The target is a YkuS family protein from a Bacillota bacterium.

Target sequence: MINTDVQPIIAVDDQISGVRRALEEMGYQVQDLSEGCEQAAAVVVSGMDDNLMGVQDRPTDAPVIRAAGRDIDEIVADVRRIVELRS

Starting minibinder sequence: SAFRRRIRALLASPKVDSTLASNLRFLARMSDASPEKRIDYIDYLIEQNPAVRDDLEAIRALVN

Structure prediction before any mutation:
Amino acid sequence: MINTDVQPIIAVDDQISGVRRALEEMGYQVQDLSEGCEQAAAVVVSGMDDNLMGVQDRPTDAPVIRAAGRDIDEIVADVRRIVELRS
Amino acid sequence: SAFRRRIRALLASPKVDSTLASNLRFLARMSDASPEKRIDYIDYLIEQNPAVRDDLEAIRALVN
């Protein structure tokens, strides 16, 4: 089904369960982070730790939301807050 | 601008992890956004990154 509005794309870390369905229910398109994030309005990452390099392991221009320590409702609220900043 | 320069100064800090670094670069690109949106985003970043609250408040003070 095609709406008159463009649905925002949210890139979500492949390792995070449950967030995709919740975001789709809110009307977002969800894309696996491993497929890229250049079109995404926001990126959801696990955010638990740095990799060995630490500084830049996911190149993106979009805002990044940490999922660690958050329940799904909190993550969805953060996504909505962040997407509204872009409109 | 002073806003972007202060963000760049924070990006050089070892206190900034990769997630915050990406978000600070996004904040720097928001220079044309309304002050209200920039403040709301900075407040979000403070909530998520309390260890750098003072630095983020300094940036917040530069929003006109």

All structures and binding outcomes described here are computed predictions, not measurements.

What does Q48Y, in the binder's third helix, do to the starting design?

It reduces predicted binding. Q48 hydrogen-bonds to target R70 and, through its own backbone, to target R66. Tyrosine only rests against R70, and binder N49 also loses its bond to R66. The ring seems a poor exchange for these polar contacts, so the starting design remains the parent, the best design so far on which each step builds.

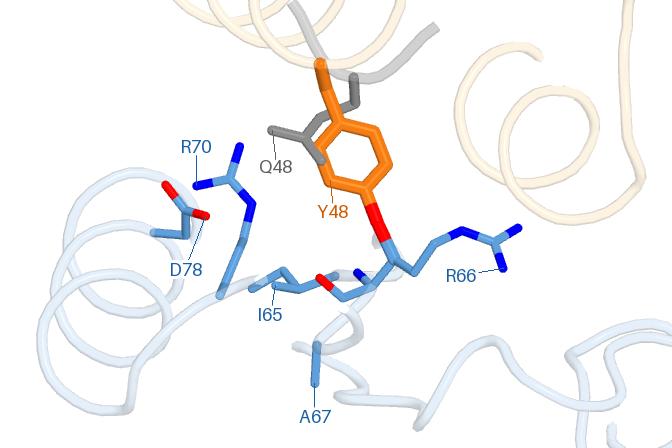
Q48Y near target R66 and R70, with the old side chain gray, the new one orange and target residues blue. The close-ups each come from a single predicted structure, whose polar contacts are dashed; the text follows the consensus of the predictions, so the two can differ.

How does S22R fare in the second helix?

The variant is a poorer predicted binder and is dropped. Serine only grazes target V64, whereas arginine lies against target V55 and V64 and hydrogen-bonds to the backbones of V55 and T60. Binder M30 also gains contact with target L85. These added contacts do not explain the loss.

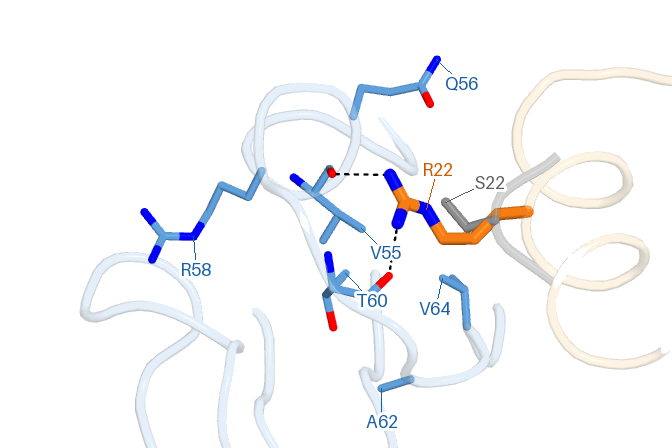
S22R beside target V55, T60 and V64.

What if S22T is combined with Y41F in the third helix?

Predicted binding is improved. Threonine's extra methyl group offers more surface, and T22 now sits against target V64. F41 keeps the tyrosine's contacts with target P63, I82 and L85, while binder S18 gains one with target Q56. Both changes plausibly suit this nonpolar surface, but neither can be credited alone. Both are carried into the new parent.

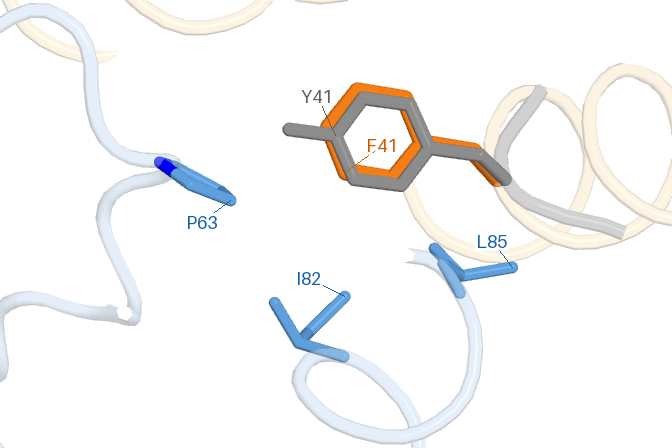
Y41F among target P63, I82 and L85.

What comes of pairing T19S with N23Q in the second helix?

Predicted binding is sharply reduced, and the pair is discarded. In the parent, T19 contacts target V64 and R66, while N23 touches V64 and hydrogen-bonds to its backbone. The variant cannot be placed reliably on the target. Either the lost methyl group or the longer amide side chain could disturb the fit along this target strand.

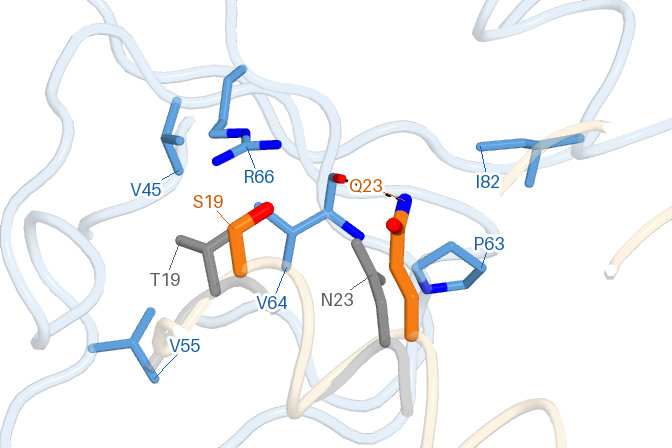
T19S and N23Q near target P63, V64 and R66.

How does the third helix take Q48L?

This makes a poorer predicted binder, so Q48 stays. Its backbone bond to target R66 disappears, leucine hardly reaches target R70, and binder S18 loses contact with target Q56. As with tyrosine, a more hydrophobic side chain appears ill suited to these arginines.

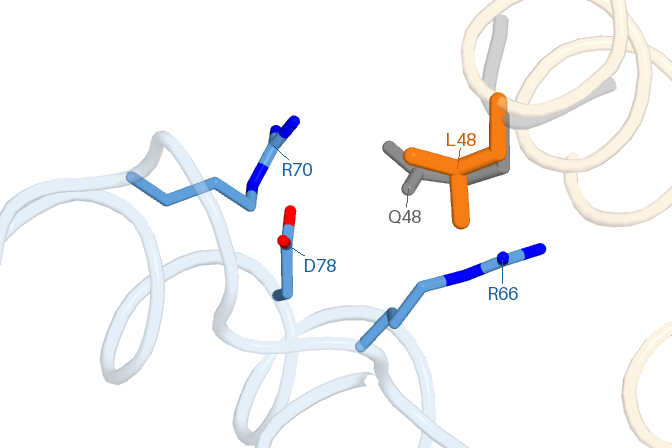
Q48L near target R66, R70 and D78.

What is the effect of S18A in the second helix?

Predicted binding is essentially unchanged, and the parent is kept. Serine rests on target Q56, whereas alanine just brushes target N51. This suggests that neither the hydroxyl nor the Q56 contact contributes much.

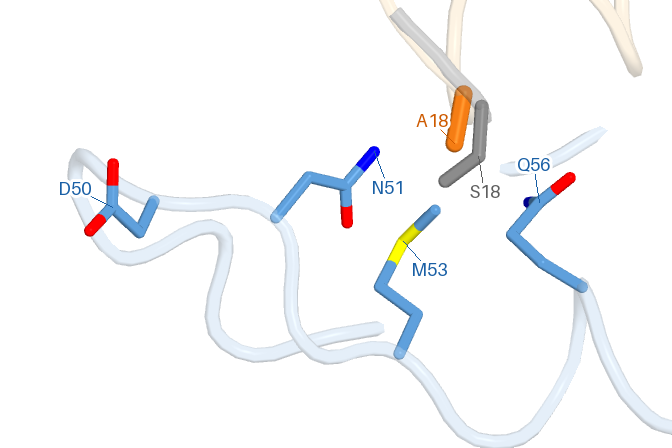
S18A beside target N51 and Q56.

What happens with two phenylalanines, K37F and Q48F, in the third helix?

The result is a much poorer predicted binder and is set aside. F37 retains the lysine's contact with target L85 but cannot hydrogen-bond to the backbone of target S87. F48 lies against target R66 and R70 without the bond to R66. Binder E47 switches its salt bridge from target R81 to R70, and binder F41 and Y44 lose their packing against target L85 and R81, respectively. The disturbance cannot be assigned to one change.

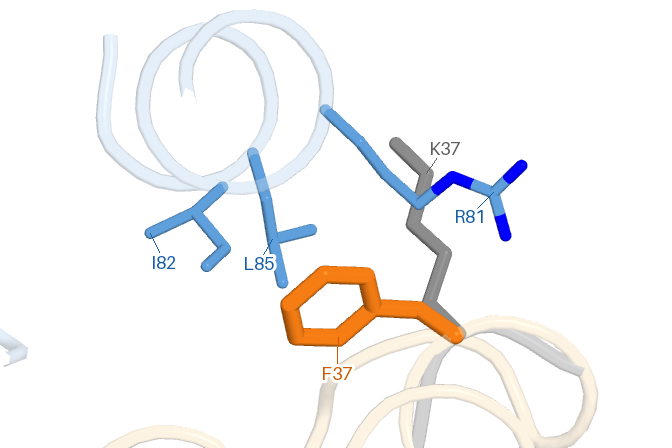
K37F near target R81, I82 and L85, with the old binder overlaid on the new pose.

How does D43E, also in the third helix, compare with the parent?

It leaves predicted binding about the same and is not adopted. Glutamate carries the same charge on a longer side chain, yet both residues make only glancing contact with target R81.

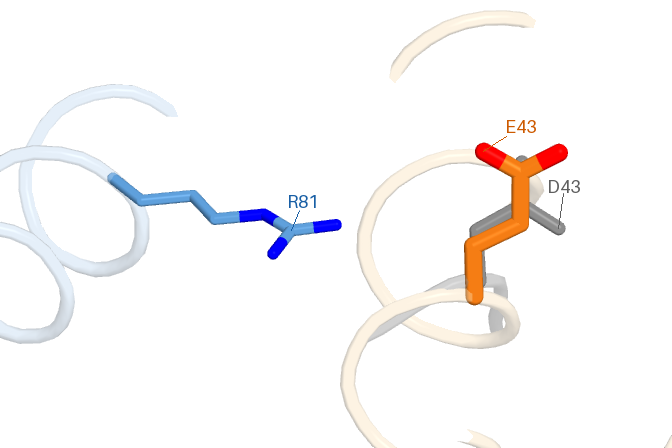
D43E beside target R81.

What does F26S do in the second helix?

It greatly reduces predicted binding. The phenylalanine ring lies against target P63 and R86. Serine gives up that packing and hydrogen-bonds to the backbone of target D61, while binder R29 loses its own bond to that backbone. Binder S18 gains a bond to the backbone of target N51, but the new polar contacts apparently cannot replace the ring. F26 stays.

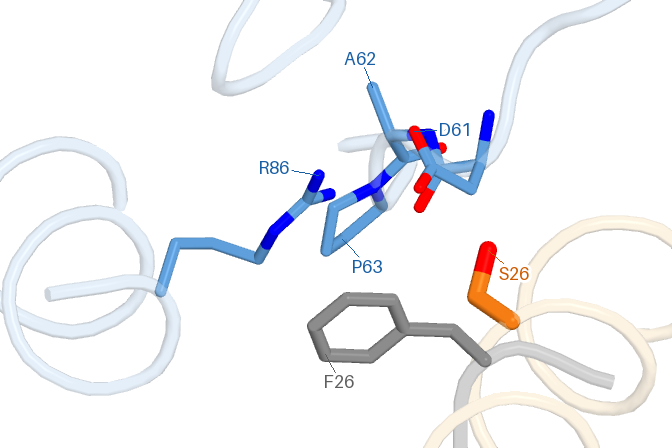
F26S near target D61, P63 and R86.

And what about N23W in the same helix?

This gives a better predicted binder. Tryptophan keeps a hydrogen bond to the backbone of target V64 and spreads across target P63, D78 and I82, probably helped by having both a broad ring and a hydrogen-bond donor.

The binder also shifts. Its T22 gains contact with target P63 and a bond to the V64 backbone, and its F26 reaches target I82. In exchange, binder S18, T19 and K37 stop packing against target Q56, V64 and L85, respectively. W23 joins T22 and F41 in the parent.

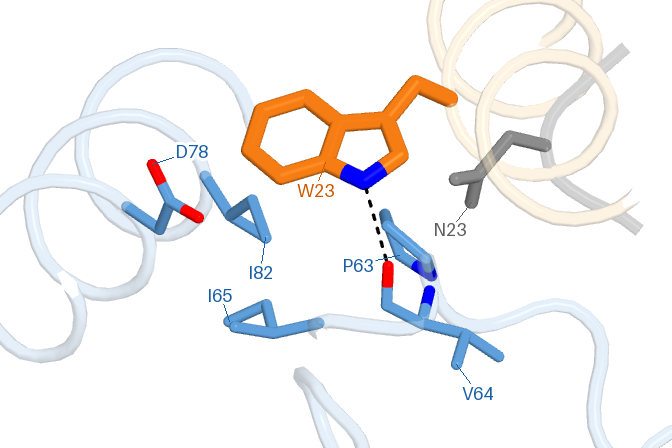
N23W among target P63, V64, D78 and I82.

How does this parent respond to Y44I in the third helix?

Predicted binding is strongly reduced, so Y44 is retained. Tyrosine lies against target D78 and R81 and hydrogen-bonds to both the side chain and backbone of D78. No dependable pose emerges for the variant, likely because isoleucine has neither the reach nor the hydroxyl for this role.

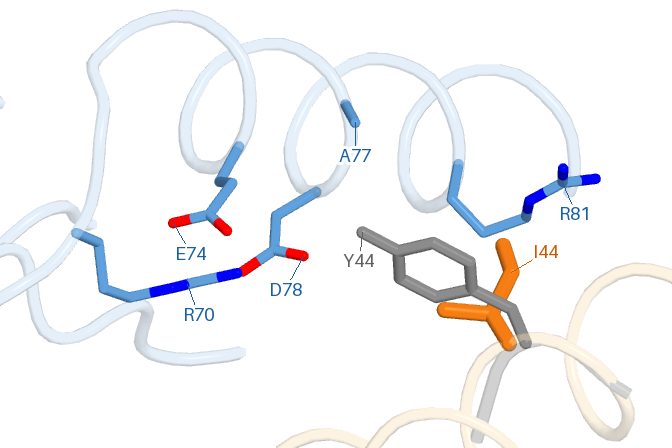
Y44I near target D78 and R81, with the variant overlaid on the parent's pose.

Where does T22I, in the second helix, lead?

It yields a far poorer predicted binder, with no trustworthy placement, and is dropped. T22 fits against target P63 and V64 and bonds to the V64 backbone. Isoleucine replaces the hydroxyl with an ethyl group, which presumably removes that bond and crowds the site.

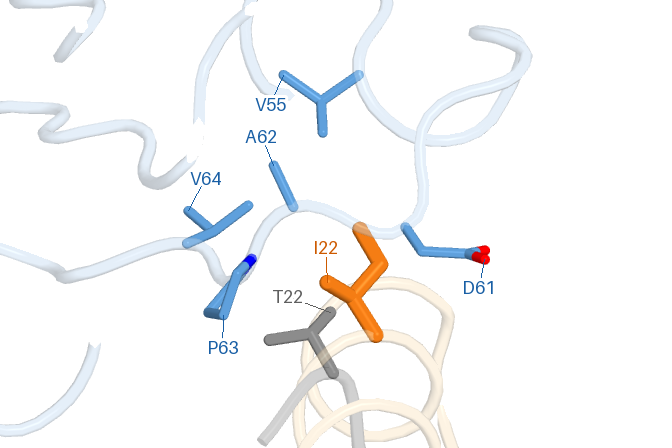
T22I beside target P63 and V64.

What if R29L in the second helix accompanies Y44P in the third?

Predicted binding is greatly reduced, and neither change is kept. The variant's pose is uncertain. Leucine cannot reproduce R29's salt bridge and hydrogen bond with target D61, while proline lacks the ring and hydroxyl that engage target D78 and may bend the helix. This step does not separate their effects.

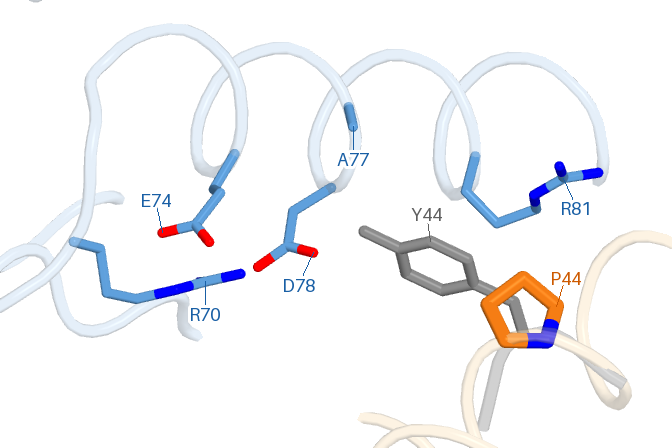
Y44P near target D78 and R81, with the variant superimposed on the parent's pose.

What does a negative charge do in the third helix, as F41E?

The variant is a much poorer predicted binder and is discarded. F41 nestles against target R81, I82 and L85. Glutamate could in principle pair with R81, but no convincing complex emerges. Placing a charge against I82 and L85 is probably too costly.

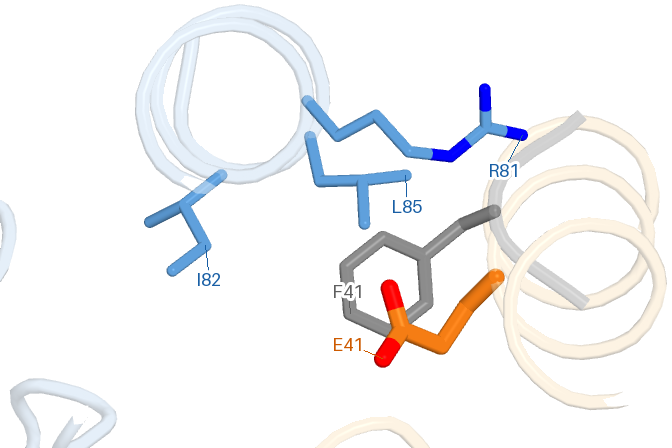
F41E among target R81, I82 and L85.

How do T22A and a return to tyrosine, F41Y, fare together?

Predicted binding is sharply reduced, leaving the parent in place. The variant has no reliable pose. Alanine lacks the threonine hydroxyl beside the target V64 backbone, and tyrosine adds one near target I82 and L85. The starting design accommodates Y41, so any penalty from it may depend on the shifted pose.

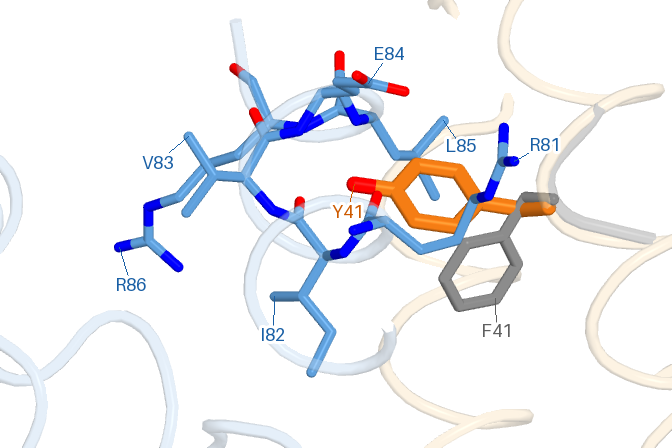
F41Y near target R81, I82 and L85, with the variant laid over the parent's pose.

What follows from R38L in the third helix?

There is little difference in predicted binding, and R38 stays. Arginine and leucine both merely skim target L85, so the charge here seems to matter little to the interface.

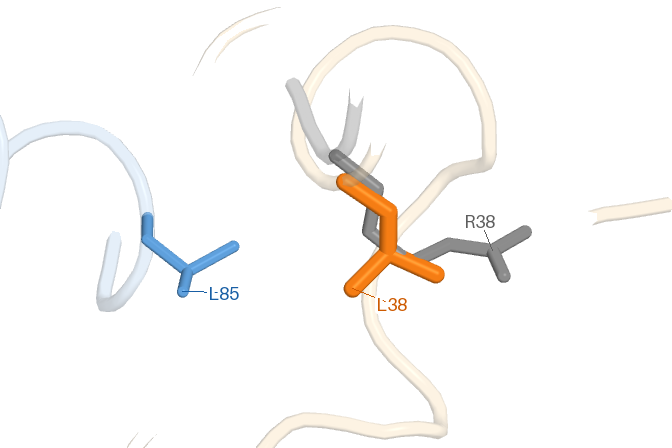
R38L beside target L85.

What happens when F41Y is paired with K37Q in the same helix?

This is a far poorer predicted binder and is not carried forward. In the parent, K37 hydrogen-bonds to the backbone and side chain of target S87, which the shorter, neutral glutamine may not manage. The variant cannot be positioned with confidence. Two large losses sharing F41Y cast suspicion on the tyrosine, though neither step isolates it.

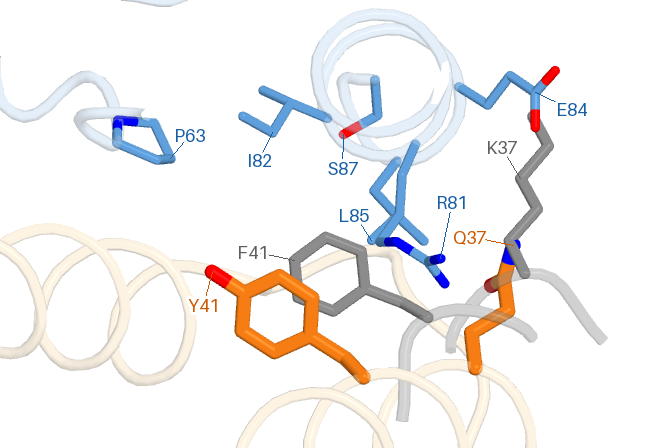
F41Y and K37Q near target I82, L85 and S87.

How does the third helix handle R38G with F41P?

Predicted binding is heavily reduced, and the parent stands. R38 has little target contact to lose, but proline removes the F41 ring from target R81, I82 and L85. Glycine and proline also tend to destabilize helices, so the lack of a clear pose could reflect lost packing, a damaged fold or both.

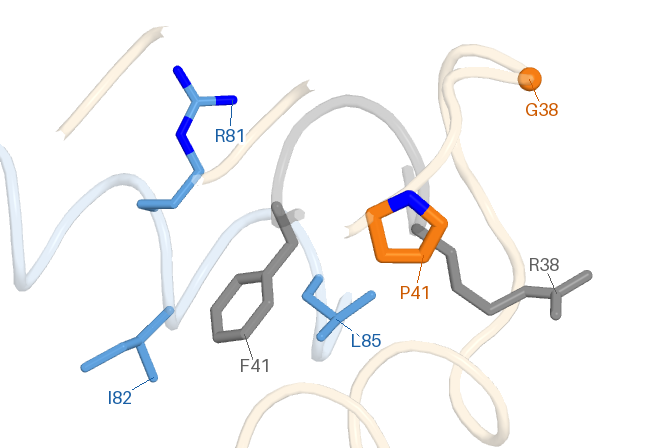
F41P and R38G near target R81, I82 and L85, with the variant overlaid on the parent's pose.

What about A33N, in the loop between the second and third helices, together with F41V?

The pair makes a much poorer predicted binder, with an unresolved pose, and is dropped. A33 scarcely meets target L85. Valine is hydrophobic but probably too short to span target R81, I82 and L85 as F41 does, although the loop change may also contribute.

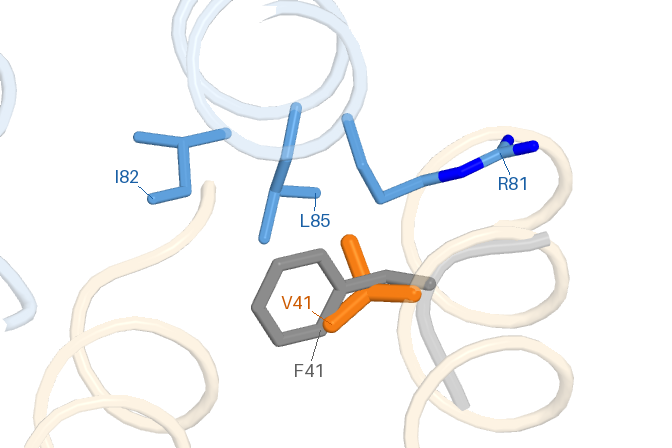
F41V near target R81, I82 and L85, with the variant superimposed on the parent's pose.

Which design comes out best overall?

The one carrying S22T, N23W and Y41F is a far better predicted binder than the start, and its interface is modelled with confidence.

Final sequence: SAFRRRIRALLASPKVDSTLATWLRFLARMSDASPEKRIDFIDYLIEQNPAVRDDLEAIRALVN

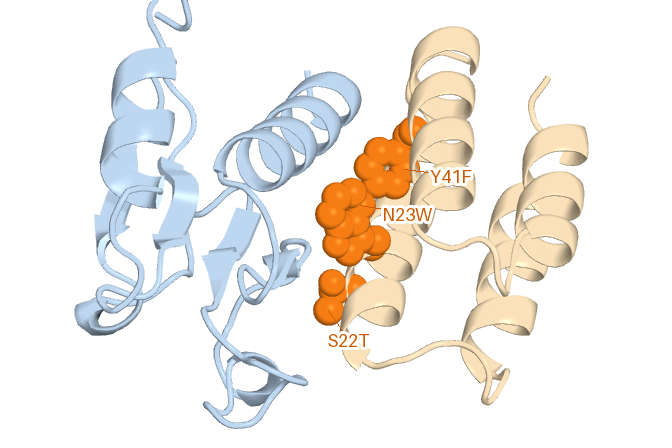
The whole final complex, with the target pale blue, the binder pale orange and side chains that differ from the start as orange spheres.

What does this target want from a binder?

The predictions favor aromatic and hydrophobic cover over target P63, I82 and L85, supplied by binder W23, F26 and F41 with M30 alongside. They also favor side chains that pack and hydrogen-bond at once: a compact threonine at binder position 22 and tryptophan at 23 for the target V64 backbone, and tyrosine at 44 for target D78. Around this core, binder T19, R29 and K37 make polar contacts with target R66, D61 and S87, respectively, though no step tests them singly.

Binder positions 18, 38 and 43 tolerate the single changes tried without benefit. The predictions argue against serine at 26, isoleucine at 44, bulky side chains at 22, a negative charge at 41, and tyrosine or leucine in place of Q48. On the less direct evidence of paired changes, they also favor keeping proline out of the third helix and choosing phenylalanine over tyrosine or valine at 41.